# Reading a minibinder interface, side chain by side chain

The target is an (S)-ureidoglycine aminohydrolase cupin domain-containing protein from Gammaproteobacteria.

Target sequence: MTKIIQRQASAEEKQQSQQWELWESGDTDRFEYGYDRDVQFVVQSGEAVIHSPTNPPVSVGPGNHVTIRKGVEGRWAISSPITNRYQYI

Starting minibinder sequence: MSRRLRRRVRRELIRLLRRVVREHPRSRRILVILRIVIIDDDGEEALRILRIEAKRPSRSSRSIRRVARIVLKMIDFVPGYPIVDVEVEIRALD

Everything said here about structures and binding comes from computational prediction, not from measurement.

## The binder's strands beside target T28 and D29

I52Q, on the binder's second strand, makes predicted binding about the same as in the starting design. Isoleucine rests against target T28. Glutamine keeps that contact, adds a hydrogen bond to the threonine and reaches target F31. A polar group must give up water to form such a bond, which may be why the extra contacts bring no clear gain. The starting design remains the current lead.

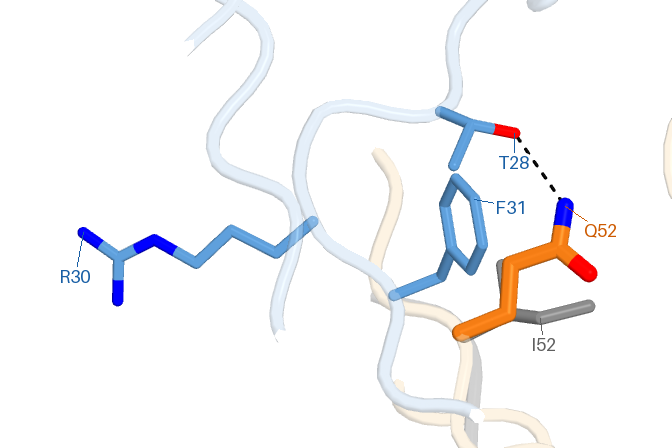
I52Q beside target T28, R30 and F31, with the old side chain in gray, the new one in orange and target residues in blue. Each close-up shows one of several predicted models, with close polar atoms joined by dashes; the text goes by what most predictions agree on, which may be fewer bonds.

Predicted affinity following R29L turns out lower. The binder's R29, on the first strand, forms a salt bridge with the target's D29. Leucine is shorter and uncharged, and it finds no lasting partner on the target. A close approach between the negative charges of binder E53 and target D29 also disappears, but that relief apparently does not repay the lost bridge. Arginine stays.

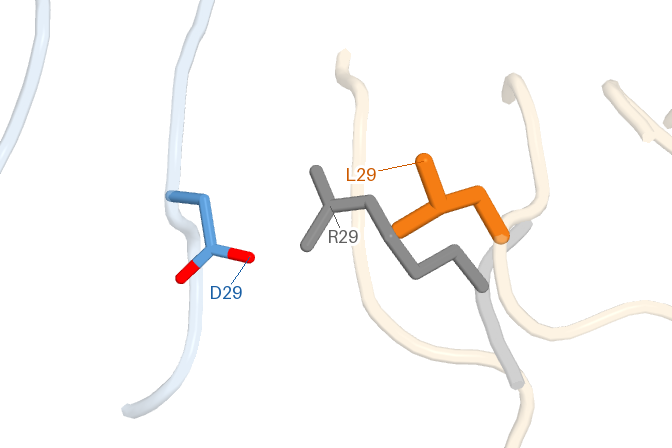
The binder's R29L edit next to target D29.

## The second helix and its loop, facing the target's aromatic rings

Modelled binding with M74T improves greatly. On the second helix, methionine lies against target W23 and F31. Threonine gives up F31 but stays against W23 and forms a hydrogen bond with it, while binder I70 picks up a contact with target S25. Tryptophan is mostly nonpolar, yet its ring carries an NH group, and giving that group a hydroxyl partner is a plausible source of the gain. This variant becomes the current lead.

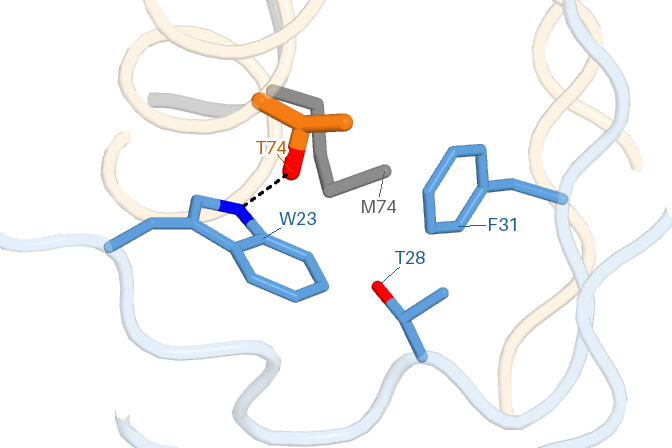
M74T with target W23, T28 and F31.

P79F, in the loop after that helix, makes little difference to predicted binding. Both proline and phenylalanine touch target Y33. The new residue adds a backbone hydrogen bond to target Y88, and binder F77 now reaches target F41, but binder L50 loses its contact with Y33. The gains and the loss may roughly cancel, and the edit is not carried forward.

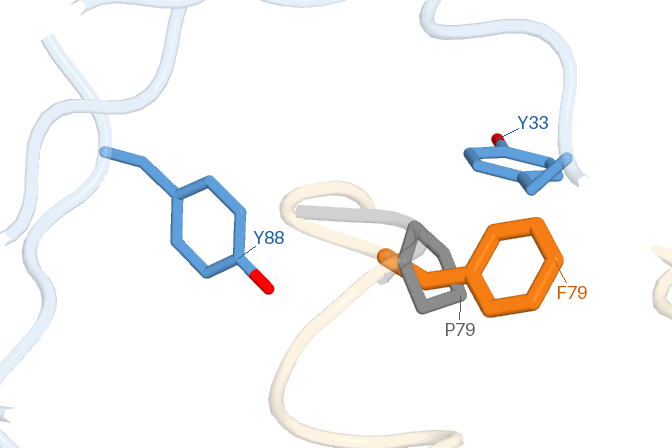
P79F with target Y33 and Y88.

## Along the paired strand and across to the helix

Computed affinity following L50Y turns out far lower. Leucine, on the second strand, nestles against target F31 and Y33, whereas tyrosine retains only Y33. Although binder A54 gains a contact with target T28, packing is lost between binder R48 and target Y33, binder T74 and target W23, and binder V78 and target F31. The larger, stiffer side chain seems to unsettle its neighbours, so leucine stays.

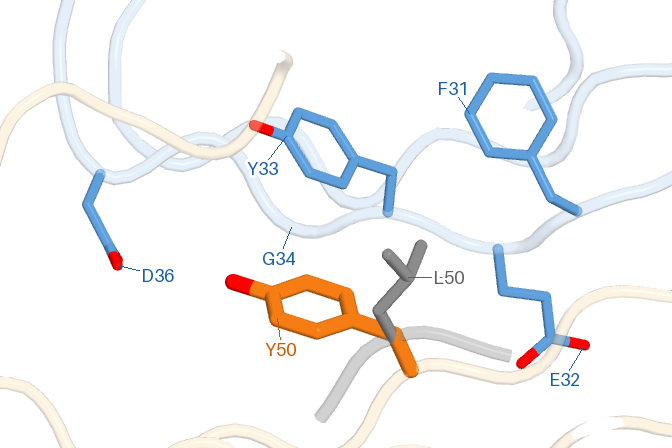
L50Y near target F31, E32, Y33, G34 and D36.

Predicted binding with R51H worsens. Binder position 51 pairs with target E32 through a hydrogen bond between the two backbones, as neighbouring strands do in a sheet. Histidine preserves this bond, so the contacts do not explain the drop. One possibility is that arginine's positive charge attracts the glutamate even without a persistent salt bridge. The current lead is unchanged.

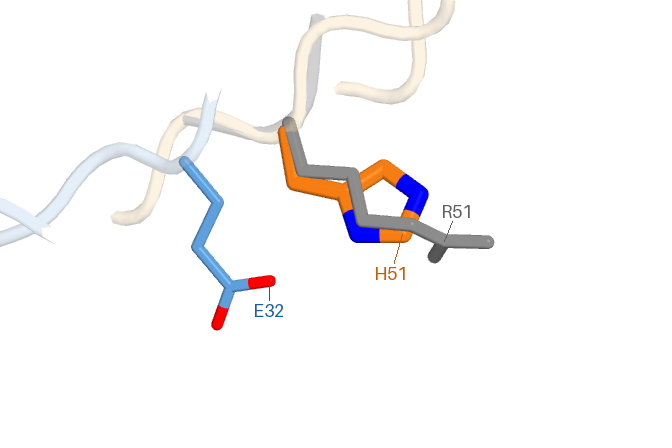
R51H opposite target E32.

R51M also makes binding weaker in the prediction. The backbone bond to target E32 again survives. Methionine is long and flexible like arginine but has no charge, which suggests that length alone cannot replace what arginine offers. This edit is set aside too.

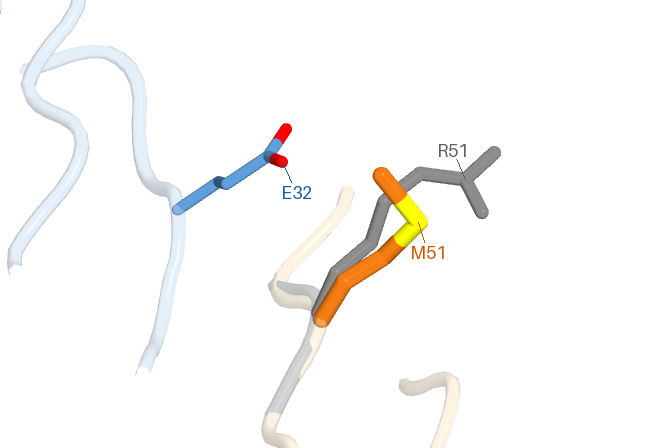
R51M opposite target E32.

Expected affinity following A54H+F77K turns out much lower. On the binder's strand, A54 only grazes target D27, T28 and D29, and histidine makes fuller contact with D27 and T28. On the helix, F77 sits among target W23, F31, W76 and Y86, with a backbone hydrogen bond to Y88. Lysine keeps W23 and Y86 and forms a salt bridge with target E21, but loses the rest. Binder I70, T74 and V78 shed contacts as well. Placing a charge in an aromatic pocket is the likelier cause, though the paired edits cannot be separated here. Neither is kept.

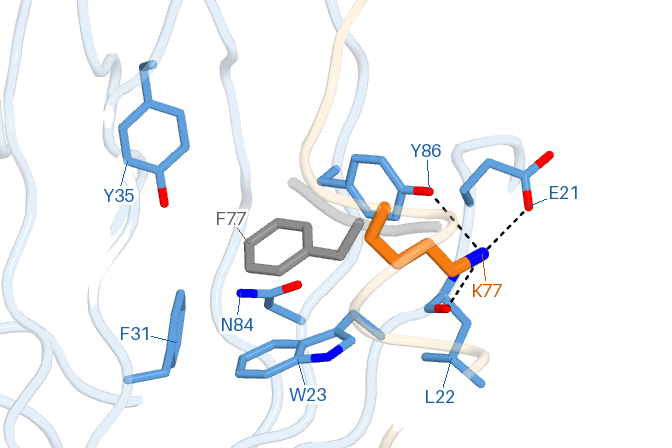
The F77K edit amid target residues including E21, W23, F31 and Y86.

Computed binding with R51A worsens sharply. Alanine still makes the backbone bond to target E32, so once more the contacts offer no explanation. It removes nearly the whole side chain along with the charge, and it generally favors helices over strands. A less stable pairing strand could be why it fares worse than histidine or methionine. The current lead keeps R51.

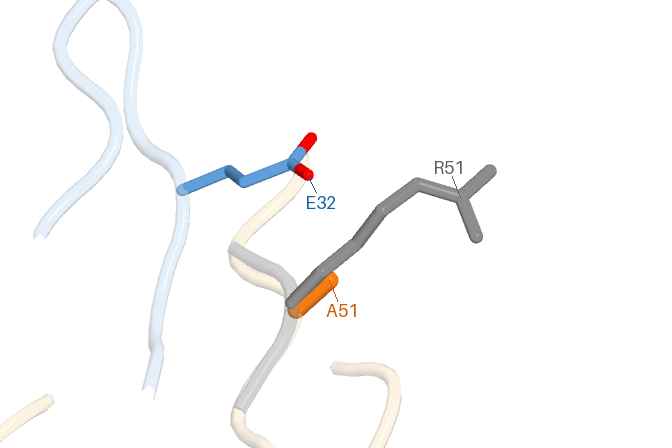
R51A opposite target E32.

R48E+F77L makes predicted binding much weaker. Binder R48, on the second strand, leans on target Y33 and D36 and forms a salt bridge with D36. Glutamate loses these contacts and puts a negative charge beside the aspartate. Leucine at binder position 77 retains target W23, Y86 and the backbone bond to Y88, but no longer reaches F31 or W76. Binder T74 also loses its packing against W23. Either charge repulsion or an underfilled pocket could do harm, and both edits are dropped.

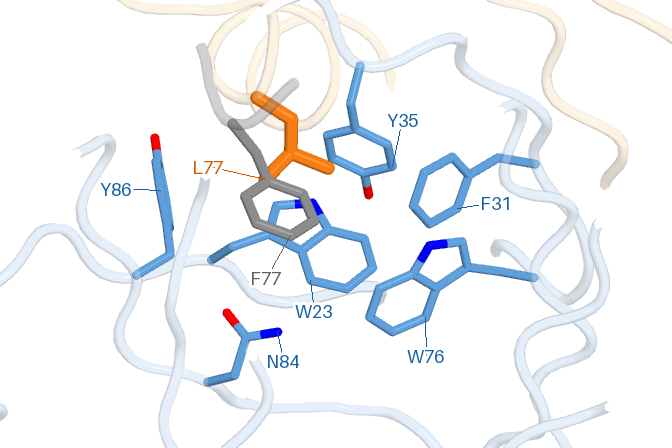
The F77L edit with target W23, F31, Y35, W76, N84 and Y86.

Modelled affinity following R51E turns out lower. The backbone pairing persists, but the binder now holds a negative charge close to target E32. Repulsion may contribute, although neutral histidine and methionine also lose ground and alanine loses more. Taken together, the variants suggest that this position benefits from both a substantial side chain and a positive charge. Arginine supplies both and stays.

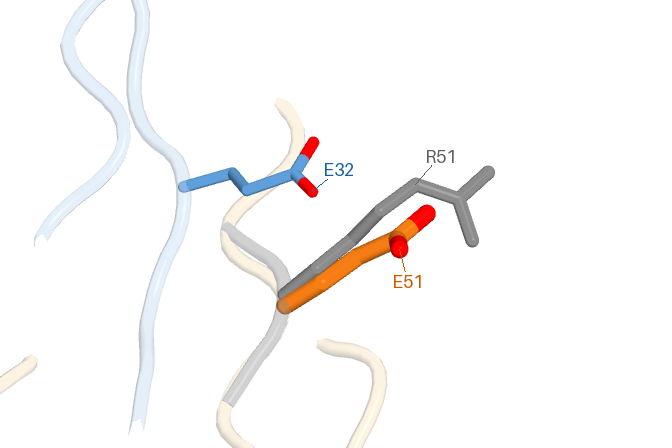
R51E opposite target E32.

Binding with A54M is predicted to improve. Where alanine merely brushes the target's D27 to D29 stretch, methionine settles against D27. The unfavorable approach between binder E53 and target D29 goes away, though so does the packing of binder I70 against target S25 and of binder T74 against target W23. A flexible side chain that reaches the target loop, along with less charge repulsion, may outweigh those losses. A54M joins M74T in the current lead.

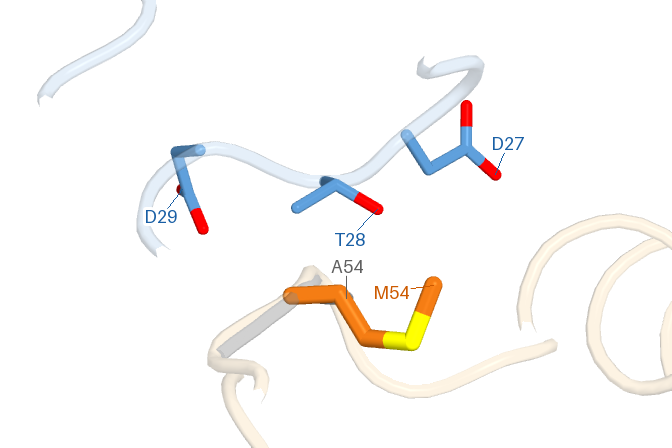
A54M beside target D27, T28 and D29.

## The length of the second helix

S61A makes essentially no difference to computed binding. Neither serine nor alanine at this helix position keeps up any contact with the target, so removing the hydroxyl group presumably leaves the interface with little to respond to. The current lead retains serine.

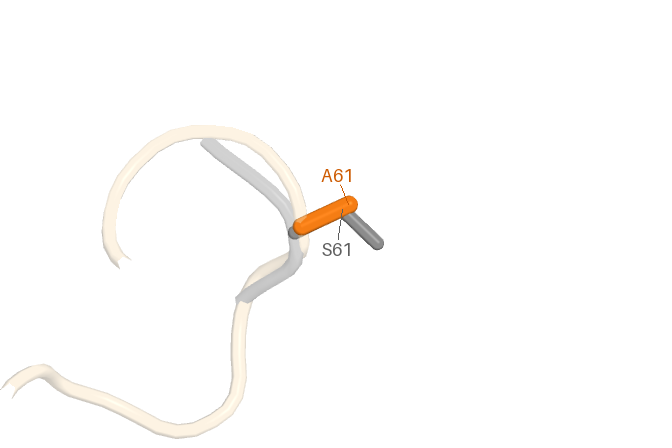
S61A on the binder, with no target residue close enough to be drawn.

Predicted affinity following V78P turns out far lower. At the end of the helix, valine touches target F31 and Y33 and makes a backbone hydrogen bond to Y88. Proline keeps all of this and adds target Y35, so the contacts do not account for the result. The cost may lie within the binder, since proline restricts the backbone and lacks the amide hydrogen that helps hold a helix together. The edit is discarded.

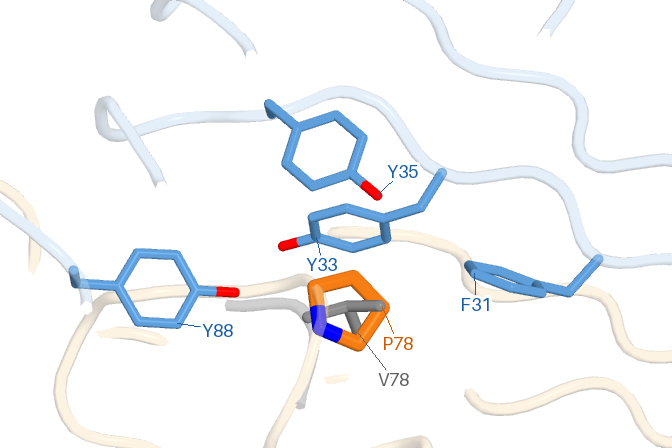
V78P with target F31, Y33, Y35 and Y88.

Modelled binding with V78A holds about level. Alanine keeps target Y33 and the backbone bond to Y88 but falls short of F31, and binder E53 moves near target D29 again. Tolerance of this small, helix-friendly residue supports the idea that backbone shape matters more than bulk at position 78. With no clear gain, valine stays.

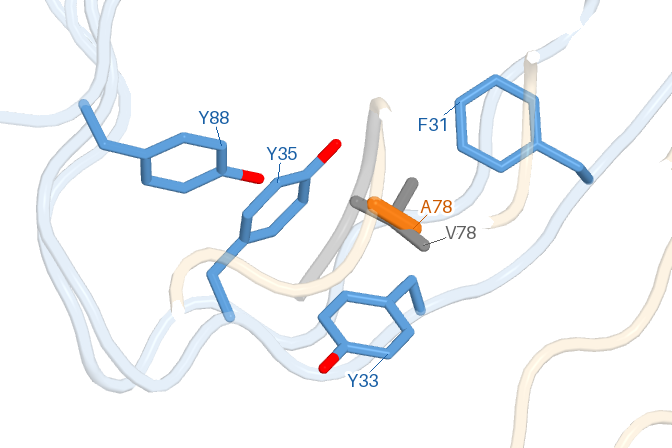
V78A with target F31, Y33, Y35 and Y88.

I70H makes predicted binding stronger. In the current lead, this helix isoleucine touches only target G26. Histidine spreads across target E24, S25 and G26, and the neighbouring binder R69 gains a salt bridge with E24. A flat, polar ring plausibly suits this polar stretch better than a branched hydrocarbon does. The current lead now carries A54M+I70H+M74T.

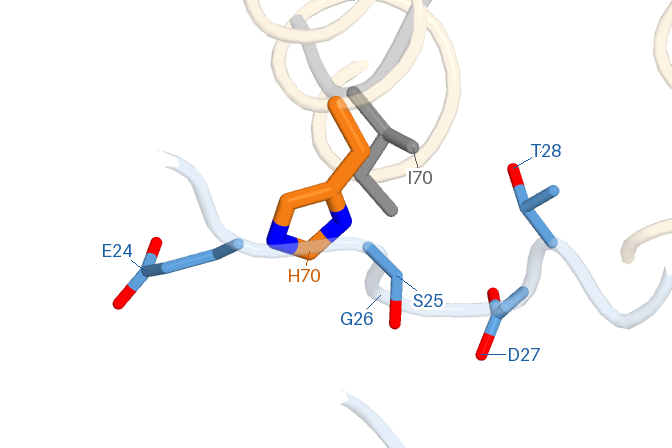
I70H along target E24, S25, G26, D27 and T28.

Computed affinity following F77L, this time on its own, turns out much lower. Leucine keeps target W23 and Y86 and touches E21, but loses F31 and W76, and its backbone hydrogen bond shifts from target Y88 to Y86. Elsewhere, binder R51 gains a salt bridge with target E32, and binder H70 bonds to the backbone of target S25. Against that, binder R48, L50 and R69 lose their respective contacts with target Y33, F31 and E24. As a lone edit, it suggests that being nonpolar is not enough here: the pocket appears to need the broad face of an aromatic ring. Phenylalanine stays.

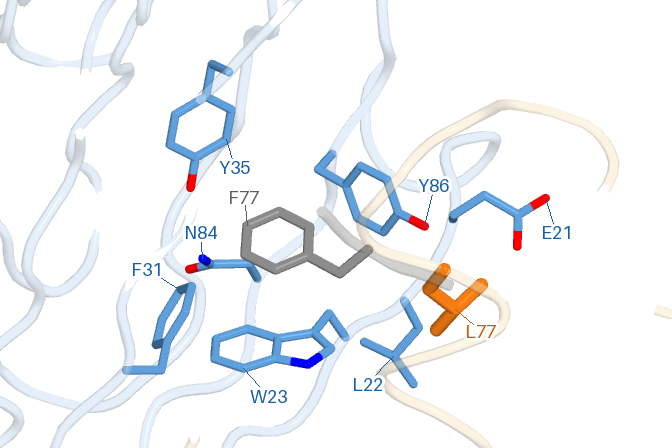
F77L amid target residues including E21, W23, F31 and Y86.

## The binder loop beside target D36

Predicted binding with P79V+Y81S improves. Valine keeps proline's contact with target Y33 and adds a backbone hydrogen bond to Y88. At binder position 81, tyrosine lies against target D36 and R37, whereas serine bonds to D36 through both its backbone and its side chain. Binder I38 now meets target D36, binder D41 forms a salt bridge with target K70, and binder F77 reaches target F41. In exchange, the salt bridges from binder R48 and R69 are lost, as is the contact between binder H70 and target S25.

A less rigid, less bulky loop may settle more closely around D36. P79F gives the same Y88 bond and F41 contact without a clear benefit, but it is a different side chain in an earlier lead, so neither edit here can take the credit alone. Both are carried forward.

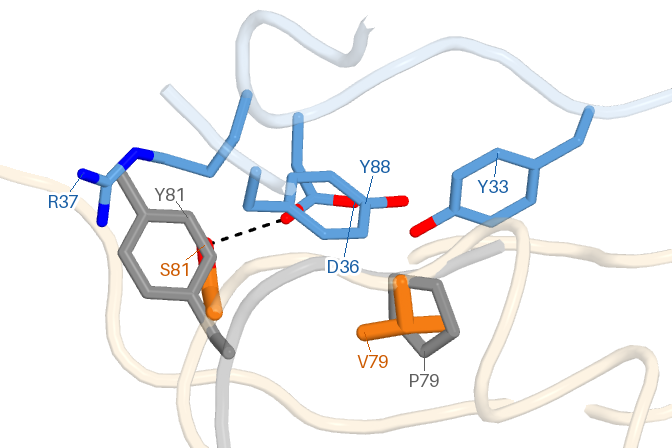
P79V+Y81S with target Y33, D36, R37 and Y88.

## The interface as a whole

The best design overall carries A54M+I70H+M74T+P79V+Y81S. It is predicted to bind far better than the starting design, and its interface is modelled with confidence.

Final minibinder sequence: MSRRLRRRVRRELIRLLRRVVREHPRSRRILVILRIVIIDDDGEEALRILRIEMKRPSRSSRSIRRVARHVLKTIDFVVGSPIVDVEVEIRALD

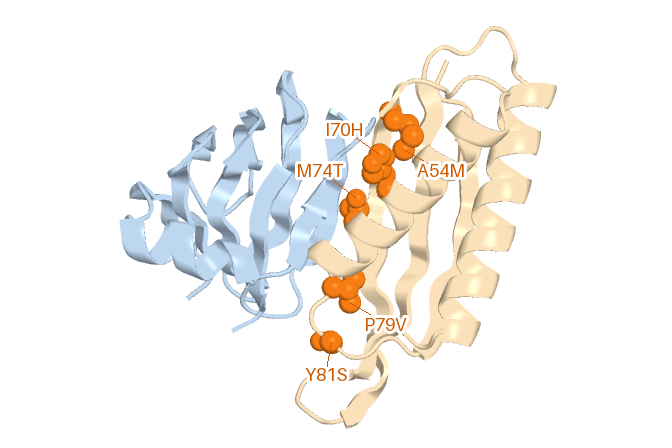
The whole final complex, with the target in pale blue, the binder in pale orange and the side chains that differ from the start as orange spheres.

The predictions favor a binder that pairs a strand with the target and fits closely against its aromatic residues. Binder R51 and E53 supply the backbone pairing with target D29, R30 and E32, and arginine outperforms every replacement tried at position 51. Binder F77 fills the pocket lined by target W23, F31, F41, W76, N84 and Y86, while binder L50 covers target F31 and Y33 with a moderately sized nonpolar side chain. Valine or alanine serves at binder position 78.

Around that core, the predictions favor a small hydrogen-bonding threonine at binder position 74 for target W23, a polar histidine ring at 70 for target E24 and G26, and methionine's reach at 54 for target D27. They also favor arginine at binder position 29 opposite target D29, and the combination of V79 and S81 in the loop facing target Y33, Y88 and D36.

The changes to avoid, by the same predictions, are removing the ring at binder position 77, enlarging 50 to tyrosine, putting proline at 78 and giving up the arginines at 29 or 51. Acidic side chains facing target E32 or D36 also look unfavorable, though the evidence at D36 comes only from a paired edit. Extra contacts alone do not ensure stronger predicted binding: a side chain also appears to need a good fit with its own backbone and its neighbours.